# Nanobody variants against a glycerophosphoryl diester phosphodiesterase

Target, a glycerophosphoryl diester phosphodiesterase from Jiangellaceae: MTLTGGPPVLFAHRGAMAREPENTLPSFELALRLGATGLESDAWVSADGVVVLDHDGVVGPRFRRRPISAVPRAELPAHVPSLEELYAACGTDFELSLDVKDPAAFGPVVSVVRAAGVPPRTWLCHPSLSVVSRWREEAGDVRLVDSTRVSRLQDGVRGRARTLAARGIDAVNFHWQDWTPIYVDLFHEAGVHAFGWDAQTPKVLDRLLATGVDAVYGNHVDRLVAAAARLN

Starting nanobody (VHH), numbered sequentially along the chain: EVQLVESGGGVVQPGRSLRLSCAASGFLIAFYGMSWVRQAPGKGLEWIGDIWIGGDTNYNPSLKSLVTISRDDSTNTLYLQMNSLRAEDTAIYYCAKIEDPKSGKYDLWGKGTLVTVSS

Here is the predicted structure of the unmutated complex.
Amino acid sequence: MTLTGGPPVLFAHRGAMAREPENTLPSFELALRLGATGLESDAWVSADGVVVLDHDGVVGPRFRRRPISAVPRAELPAHVPSLEELYAACGTDFELSLDVKDPAAFGPVVSVVRAAGVPPRTWLCHPSLSVVSRWREEAGDVRLVDSTRVSRLQDGVRGRARTLAARGIDAVNFHWQDWTPIYVDLFHEAGVHAFGWDAQTPKVLDRLLATGVDAVYGNHVDRLVAAAARLN
Amino acid sequence: EVQLVESGGGVVQPGRSLRLSCAASGFLIAFYGMSWVRQAPGKGLEWIGDIWIGGDTNYNPSLKSLVTISRDDSTNTLYLQMNSLRAEDTAIYYCAKIEDPKSGKYDLWGKGTLVTVSS
Repeated sequence: MTLTGGPPVLFAHRGAMAREPENTLPSFELALRLGATGLESDAWVSADGVVVLDHDGVVGPRFRRRPISAVPRAELPAHVPSLEELYAACGTDFELSLDVKDPAAFGPVVSVVRAAGVPPRTWLCHPSLSVVSRWREEAGDVRLVDSTRVSRLQDGVRGRARTLAARGIDAVNFHWQDWTPIYVDLFHEAGVHAFGWDAQTPKVLDRLLATGVDAVYGNHVDRLVAAAARLN
Repeated sequence: EVQLVESGGGVVQPGRSLRLSCAASGFLIAFYGMSWVRQAPGKGLEWIGDIWIGGDTNYNPSLKSLVTISRDDSTNTLYLQMNSLRAEDTAIYYCAKIEDPKSGKYDLWGKGTLVTVSS
């Protein structure tokens, strides 16, 4: 059972990337039409402060790649959407999970999310617990996610659950293989949401959802939706 | 050409320290997650740690007090400092570019450098 008792969130990894180019408005729009209840992407900030969505955070030809942080929004490739353009095209009736790989993007992301009126539906992820912990002071109602693996936990699963609760971090995010019902229960006892990633096949999705995770990430929106239907 | 080249390996006595280098070309390491991984003879891959944009690091709990990962953006070079070396640290050491935390993959690997800890 999920922490809130509601259905798990179905995060479309980089949109409907099995069918449309990843991290594009068509991919995000298709994901929602197919029944995804969340979208996932990677956030960067341009030289002129615009939050944009892209996997690598670099643009340009192979021998002259530039970081997005050094390029004004108007000079970025046309297919790279801004976060504002995502909300304009898709509305706000979905959960949003963002990997904030460049720490400079955090403030601008929070600002856009607040302006769109959706802080509690926004989940900001980073693979460093120290980074996510520092975000707590500035995030307000925006949700925070510790993205890691069980093998990387210095304090074990129970210890990590206590740490996340103590620091006000809203979720932990593990590879699907790391989840068991016992581990989900440990995080839920601490009031922490449990998210599972890389859930690509129907069998994996069925196993992962059966643990009671609050969200799953996958490339195949049809499989996410079908697995959620089977769960009930 | 896009590549990672490790250096600094060799034979070293137990208890000593060693610094490995990983020179990157064709991309800027400052803008990616980068990792050190090792493989002891007859064993699987063992994650040592990673370093992220802005300099934050994570380490394998079993190695945390023994290793330090750093990078030098001006030379586009990743480093692994290893202290108090033991025979069990004998391995091929690889640097790797992290593709995506949610994919669990590395999309570029170095060829590795051998470290032999021998008395």

All structures and binding outcomes below were predicted by computation, and none was measured experimentally.

## F31M/W52Q/I53M/K102H

F31M/W52Q/I53M/K102H was predicted to be severely damaging, and the starting design remained the parent. In that design, binder F31 rested on target P67, W52 on target H126 and P127, and I53 against target W44, K101, D102 and P103. Binder K102 formed salt bridges with target E40 and D99. The variant had no reliable binding pose, so the damage could not be traced to any one contact.

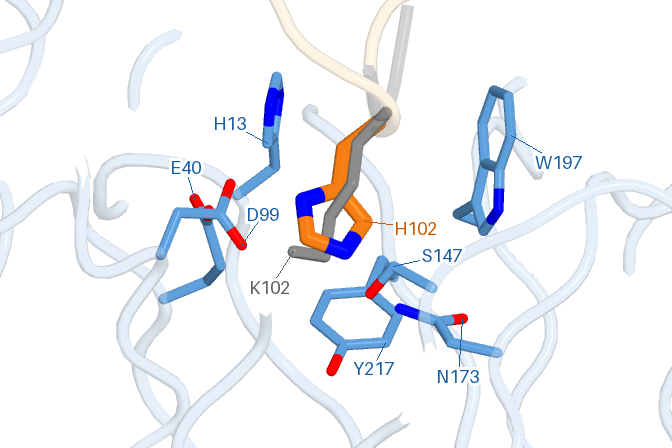
K102H near target E40, D99, W197 and Y217, with the old side chain in gray, the new one in orange and target residues in blue. The close-ups each come from a single predicted structure, whose polar contacts are dashed; the discussion ignores those that don't recur across predictions.

## W52D/I53V/D56E/P101M

The calculation strongly disfavored W52D/I53V/D56E/P101M, and it was dropped. The parent's D56 hydrogen-bonded to target S130, touched target V131 and paired with target R134. Glutamate kept that charge on a longer side chain, while the mutations at binder 52 and 53 removed nonpolar surface. Any of these might have mattered, but the variant's placement was too uncertain to tell.

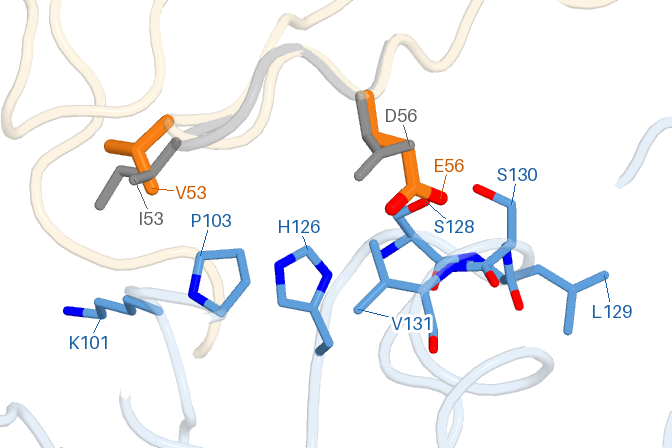
D56E and I53V, with the variant laid onto the parent's pose, near target K101, P103, S130 and V131.

## F31N/N58E

The modelled interface improved with F31N/N58E, which became the parent. Binder N58 had hydrogen-bonded to the backbone of target P127, whereas E58 bonded to target S128 and the backbone of target L129. Binder N31 only grazed target W44 and P67.

Elsewhere, binder P101 gained packing against target K101 and P127, while binder E99 lost its salt bridge to target R14 and binder D100 its hydrogen bond to target H13. The longer reach of glutamate plausibly suited the hydrogen-bond donors around target S128, although neither mutation was tried alone.

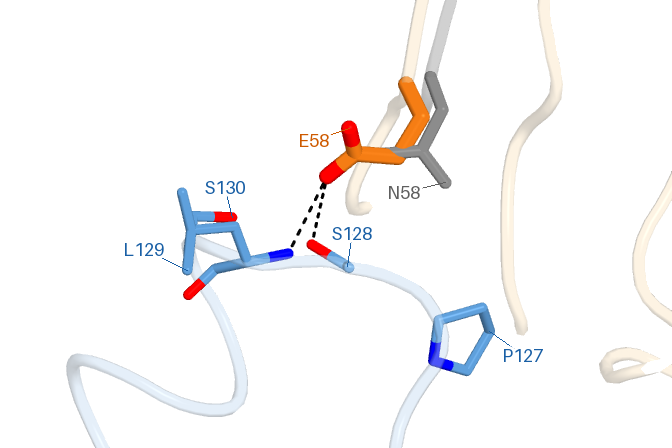
N58E beside target P127, S128, L129 and S130.

## W52F

W52F was predicted to be advantageous and was carried forward. Binder W52 had lain against target H126 and P127, and phenylalanine kept those contacts while adding target S128. The smaller ring probably fitted this loop more closely while still offering a flat, nonpolar face.

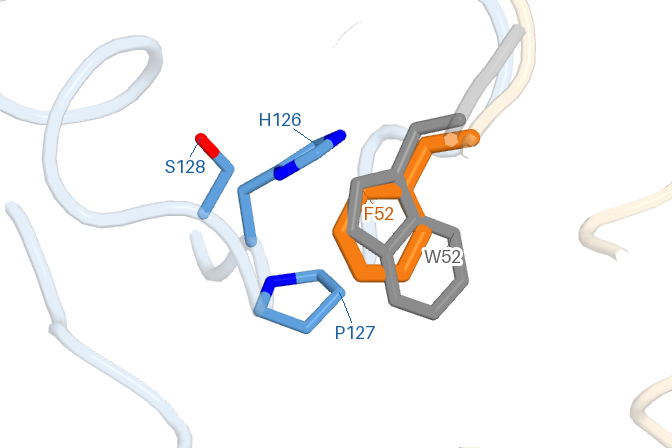
W52F beside target H126, P127 and S128.

## G54R/T57V

G54R/T57V was predicted to destabilize the complex and was not kept. Binder G54 had made no persistent contact, whereas R54 formed a salt bridge with target D102 and leaned on target P103. However, binder V57 lost threonine's light touch on target S128, and binder D56 lost its hydrogen bond to target S130. Replacing a flexible glycine may have strained CDR2, or the threonine hydroxyl may have mattered. The new salt bridge did not make up for the cost.

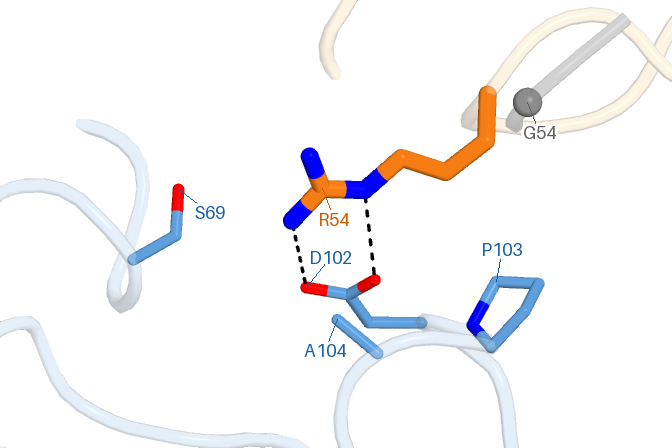
G54R near target S69, D102, P103 and A104.

## Y32K/F52W/I53Q/E99H

With Y32K/F52W/I53Q/E99H the modelled interface deteriorated sharply, so the parent stood. Binder Y32 had contacted target V58, binder I53 had sat against target W44, K101 and D102, and the backbone of binder E99 had bonded to target H55. No dependable pose remained. Earlier designs had docked with W52, so that reversal alone seemed an unlikely cause, and polar side chains at the packing positions 32 and 53 may have contributed.

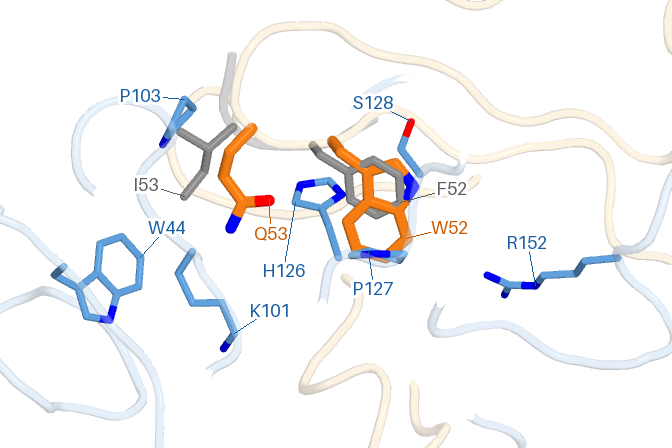
F52W and I53Q near target W44, K101, P103, H126 and P127.

## E58Y/P101M

E58Y/P101M was predicted to be very harmful and was discarded. In the parent, E58 bonded to the backbone of target L129 and P101 rested on target P127. The variant could not be placed with confidence. A bulky ring in place of the carboxylate, or the loss of proline's rigidity in CDR3, could have been responsible.

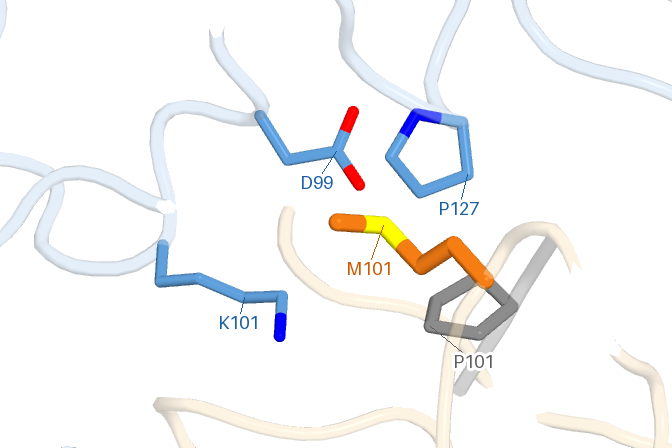
P101M near target D99, K101 and P127.

## F52L

On its own, F52L was heavily disfavored by the calculation, and phenylalanine stayed. The binder's ring had covered target H126, P127 and S128, but with leucine no convincing complex emerged. Since both tryptophan and phenylalanine had supported a pose, this site appeared to need an aromatic face rather than hydrophobicity alone.

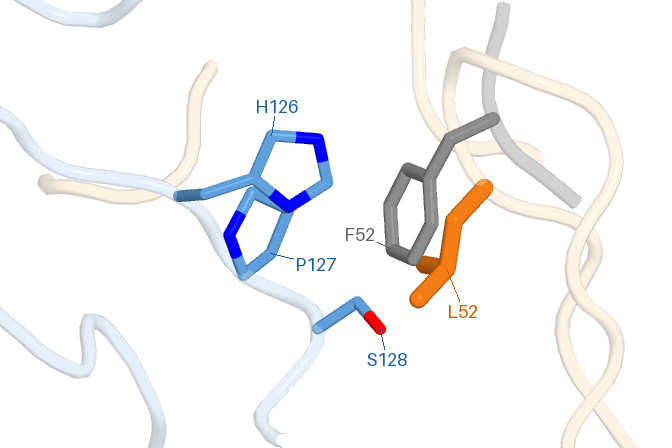
F52L beside target H126, P127 and S128.

## A30K/Y32F/D56G/E58Q

A30K/Y32F/D56G/E58Q was predicted to destabilize the complex greatly and was set aside. Glycine removed the binder side chain that had engaged target S130, V131 and R134, and glutamine removed the binder's charge beside target S128 and L129. Binder A30 had no lasting contact, and Y32F preserved the ring that had met target V58. Loss of the acids was therefore a reasonable suspect, though there was no trustworthy pose to confirm it.

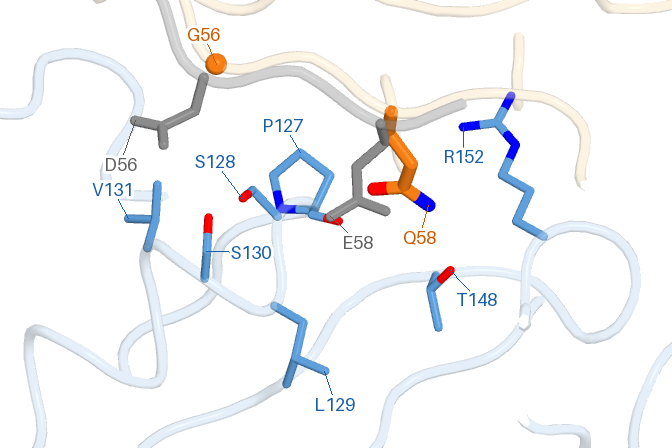
E58Q and D56G near target S128, L129, S130 and V131.

## D50V/F52L/D56Y/E58T

The modelled interface deteriorated badly with D50V/F52L/D56Y/E58T, and the parent was retained. The variant, which found no settled pose, lacked the binder D50 carboxylate that had paired with target R152, as well as the acids at 56 and 58. F52L had been enough to cause such a loss alone, so little could be learned about the other mutations.

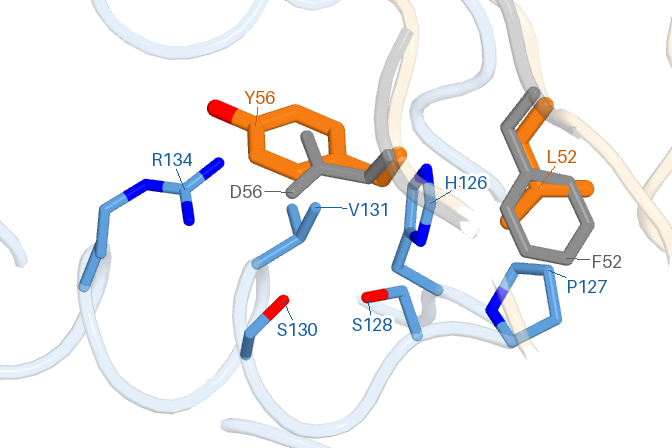
D56Y and F52L, with the variant laid onto the parent's pose, near target H126, P127, S130, V131 and R134.

## I53H/E99L/D100L/S103G

I53H/E99L/D100L/S103G was predicted to be highly damaging and went no further. Histidine put a polar ring where binder I53 had met target W44. D100L removed a binder charge that lay uncomfortably near target D99, but also its salt bridge to target R14. Binder E99 had bonded through its backbone to target H55, and binder S103 had brushed target W197. Without a reliable pose, these effects could not be separated.

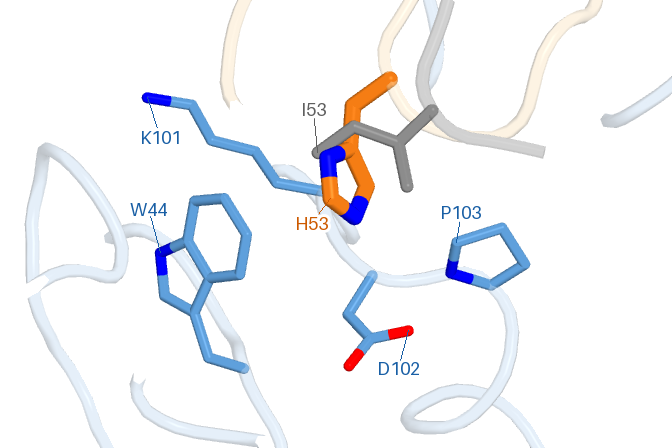
I53H near target W44, K101, D102 and P103.

## Y32F

Y32F was predicted to be harmless but brought no clear gain, so the parent was unchanged. Either ring packed against target V58, suggesting that the hydroxyl was dispensable. Binder E99 gained packing with target H55, while binder N31 lost it with target V58. Y32F alone therefore did not account for the result of A30K/Y32F/D56G/E58Q.

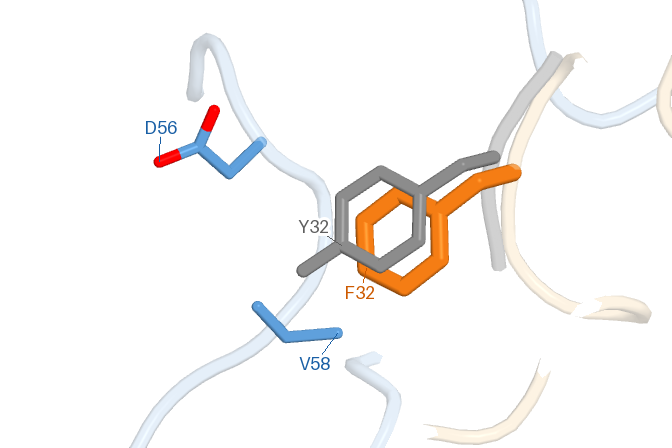
Y32F beside target D56 and V58.

## I98V

The calculation was essentially indifferent to I98V, which was not adopted. Neither side chain made a consistent contact with the target, which probably explained the tolerance. Binder V2 picked up a contact with target F63, and binder N31 lost its contact with target V58.

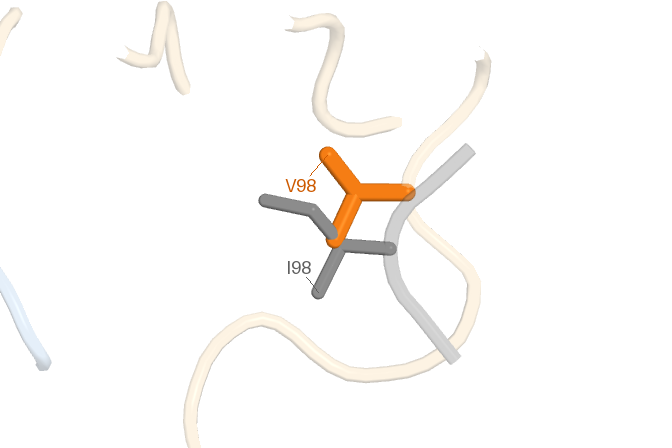
I98V, with no target residue close enough to be drawn.

## G26Y/N31Y/D56G/E58F

G26Y/N31Y/D56G/E58F was strongly disfavored by the calculation and was dropped. Binder G26 had skimmed target R62, and binder N31 had lain against target V58 and P67. Large rings there may have crowded CDR1, while the CDR2 acids facing target S128 to R134 were again removed. The variant's position was too poorly defined to distinguish these explanations.

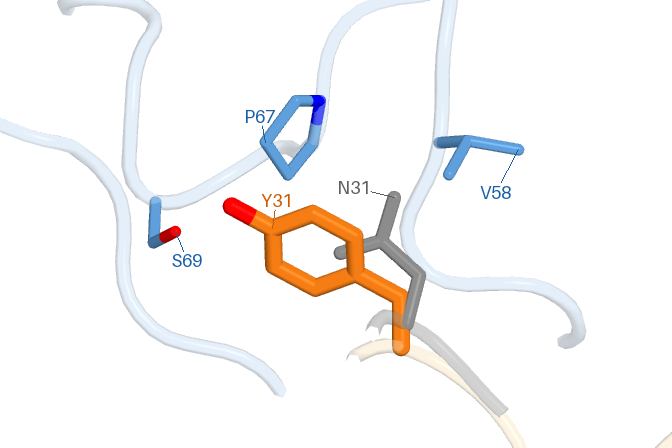
N31Y, with the variant laid onto the parent's pose, near target V58, P67 and S69.

## P101M

P101M alone was predicted to be tolerated, about level with the parent, and proline was kept. Binder M101 preserved proline's contact with target P127 and also reached target K101. Because E58Y/P101M had been made from this same parent, its large loss now pointed to E58Y, alone or in combination with the methionine.

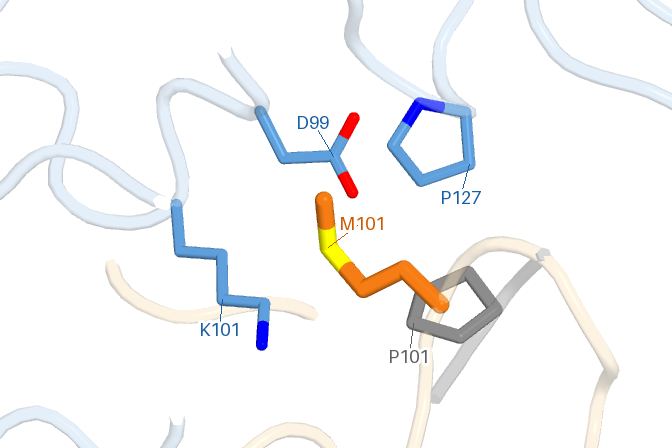
P101M beside target D99, K101 and P127.

## A30K/Y32F/G33A/K102I

A30K/Y32F/G33A/K102I was predicted to stabilize the complex and became the parent. Binder K102 had formed salt bridges with target E40 and D99 and touched target W197. Isoleucine gave up the charge pairs and nestled against target P127, S147, T148, R149 and W197. The backbone of binder Y59 also gained a hydrogen bond to target Q154, and binder S103 settled against target W197.

Binder positions 30 and 33 had no stable target contact before or after, and F32 stayed on target V58. K102I thus seemed the likeliest contributor, perhaps because nonpolar packing avoided the cost of stripping water from a lysine. It was not isolated, however, and an indirect effect from CDR1 remained possible.

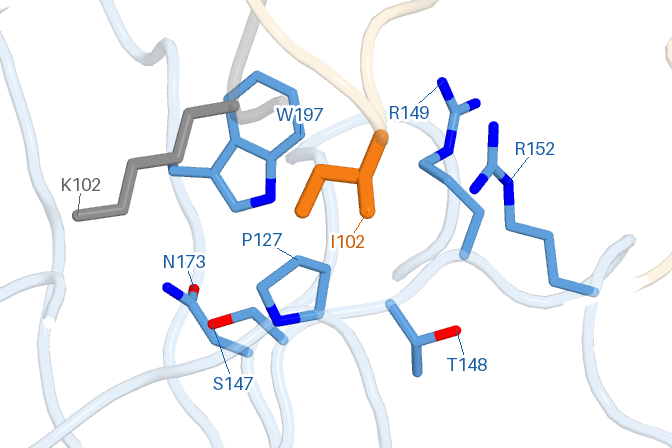
K102I, with the old binder laid onto the new pose, near target P127, S147, T148, R149 and W197.

## P101W

P101W left the modelled interface about as favorable as before and was not retained. Binder P101 had contacted target P127 and made a backbone hydrogen bond to target R152. Tryptophan lacked that bond but spread across target D99, K101, H126 and P127. Hydrogen bonds appeared from binder E99 and D100 to target H55 and W197, respectively, while those from binder D56 and Y59 to target S130 and Q154 disappeared. The gains and losses apparently cancelled.

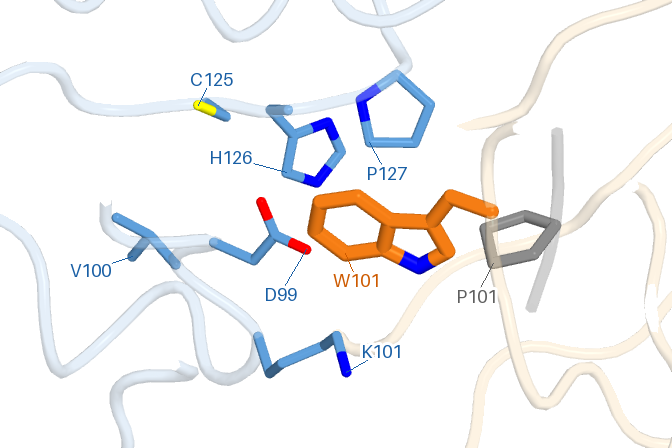
P101W near target D99, K101, H126 and P127.

## A30K/F31N/Y32F/G33A/W52F/N58E/K102I

The best design overall combined F31N/N58E, W52F and A30K/Y32F/G33A/K102I. The calculation favored it greatly over the start, and its interface was predicted with confidence.

Final sequence: EVQLVESGGGVVQPGRSLRLSCAASGFLIKNFAMSWVRQAPGKGLEWIGDIFIGGDTEYNPSLKSLVTISRDDSTNTLYLQMNSLRAEDTAIYYCAKIEDPISGKYDLWGKGTLVTVSS

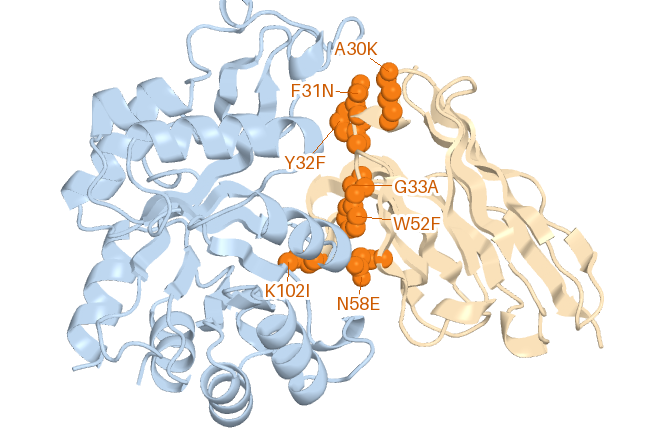
The whole final complex, with the target in pale blue, the binder in pale orange and side chains that differ from the start as orange spheres.

## What the predictions favored

The predictions favored an interface centered on the target's H126–S128 loop, with an aromatic residue at binder 52. Phenylalanine was preferred to tryptophan, and leucine was strongly disfavored. Acidic binder residues surrounded it: D50 paired with target R152, D56 with target S130 and R134, and E58 with target S128 and the L129 backbone. Every variant that replaced one of these acids fared far worse in the calculation, although each carried other mutations. The same was true of binder I53, which packed against target W44 and P103.

In CDR3, the favored design placed a branched nonpolar residue, I102, against target P127, S147–R149 and W197. Binder framework residues W47, P61 and K64 supported the interface at target R152 and Q154 but were never varied. There was latitude for tyrosine or phenylalanine at binder 32, isoleucine or valine at 98, and proline, methionine or tryptophan at 101.

The predictions argued against removing the ring at binder 52 and, less directly, against disturbing the CDR2 acids or making position 53 polar. They also gave no reason to add contacts for their own sake, since neither the variant with a new salt bridge at 54 nor those with larger side chains at 101 improved the modelled interface.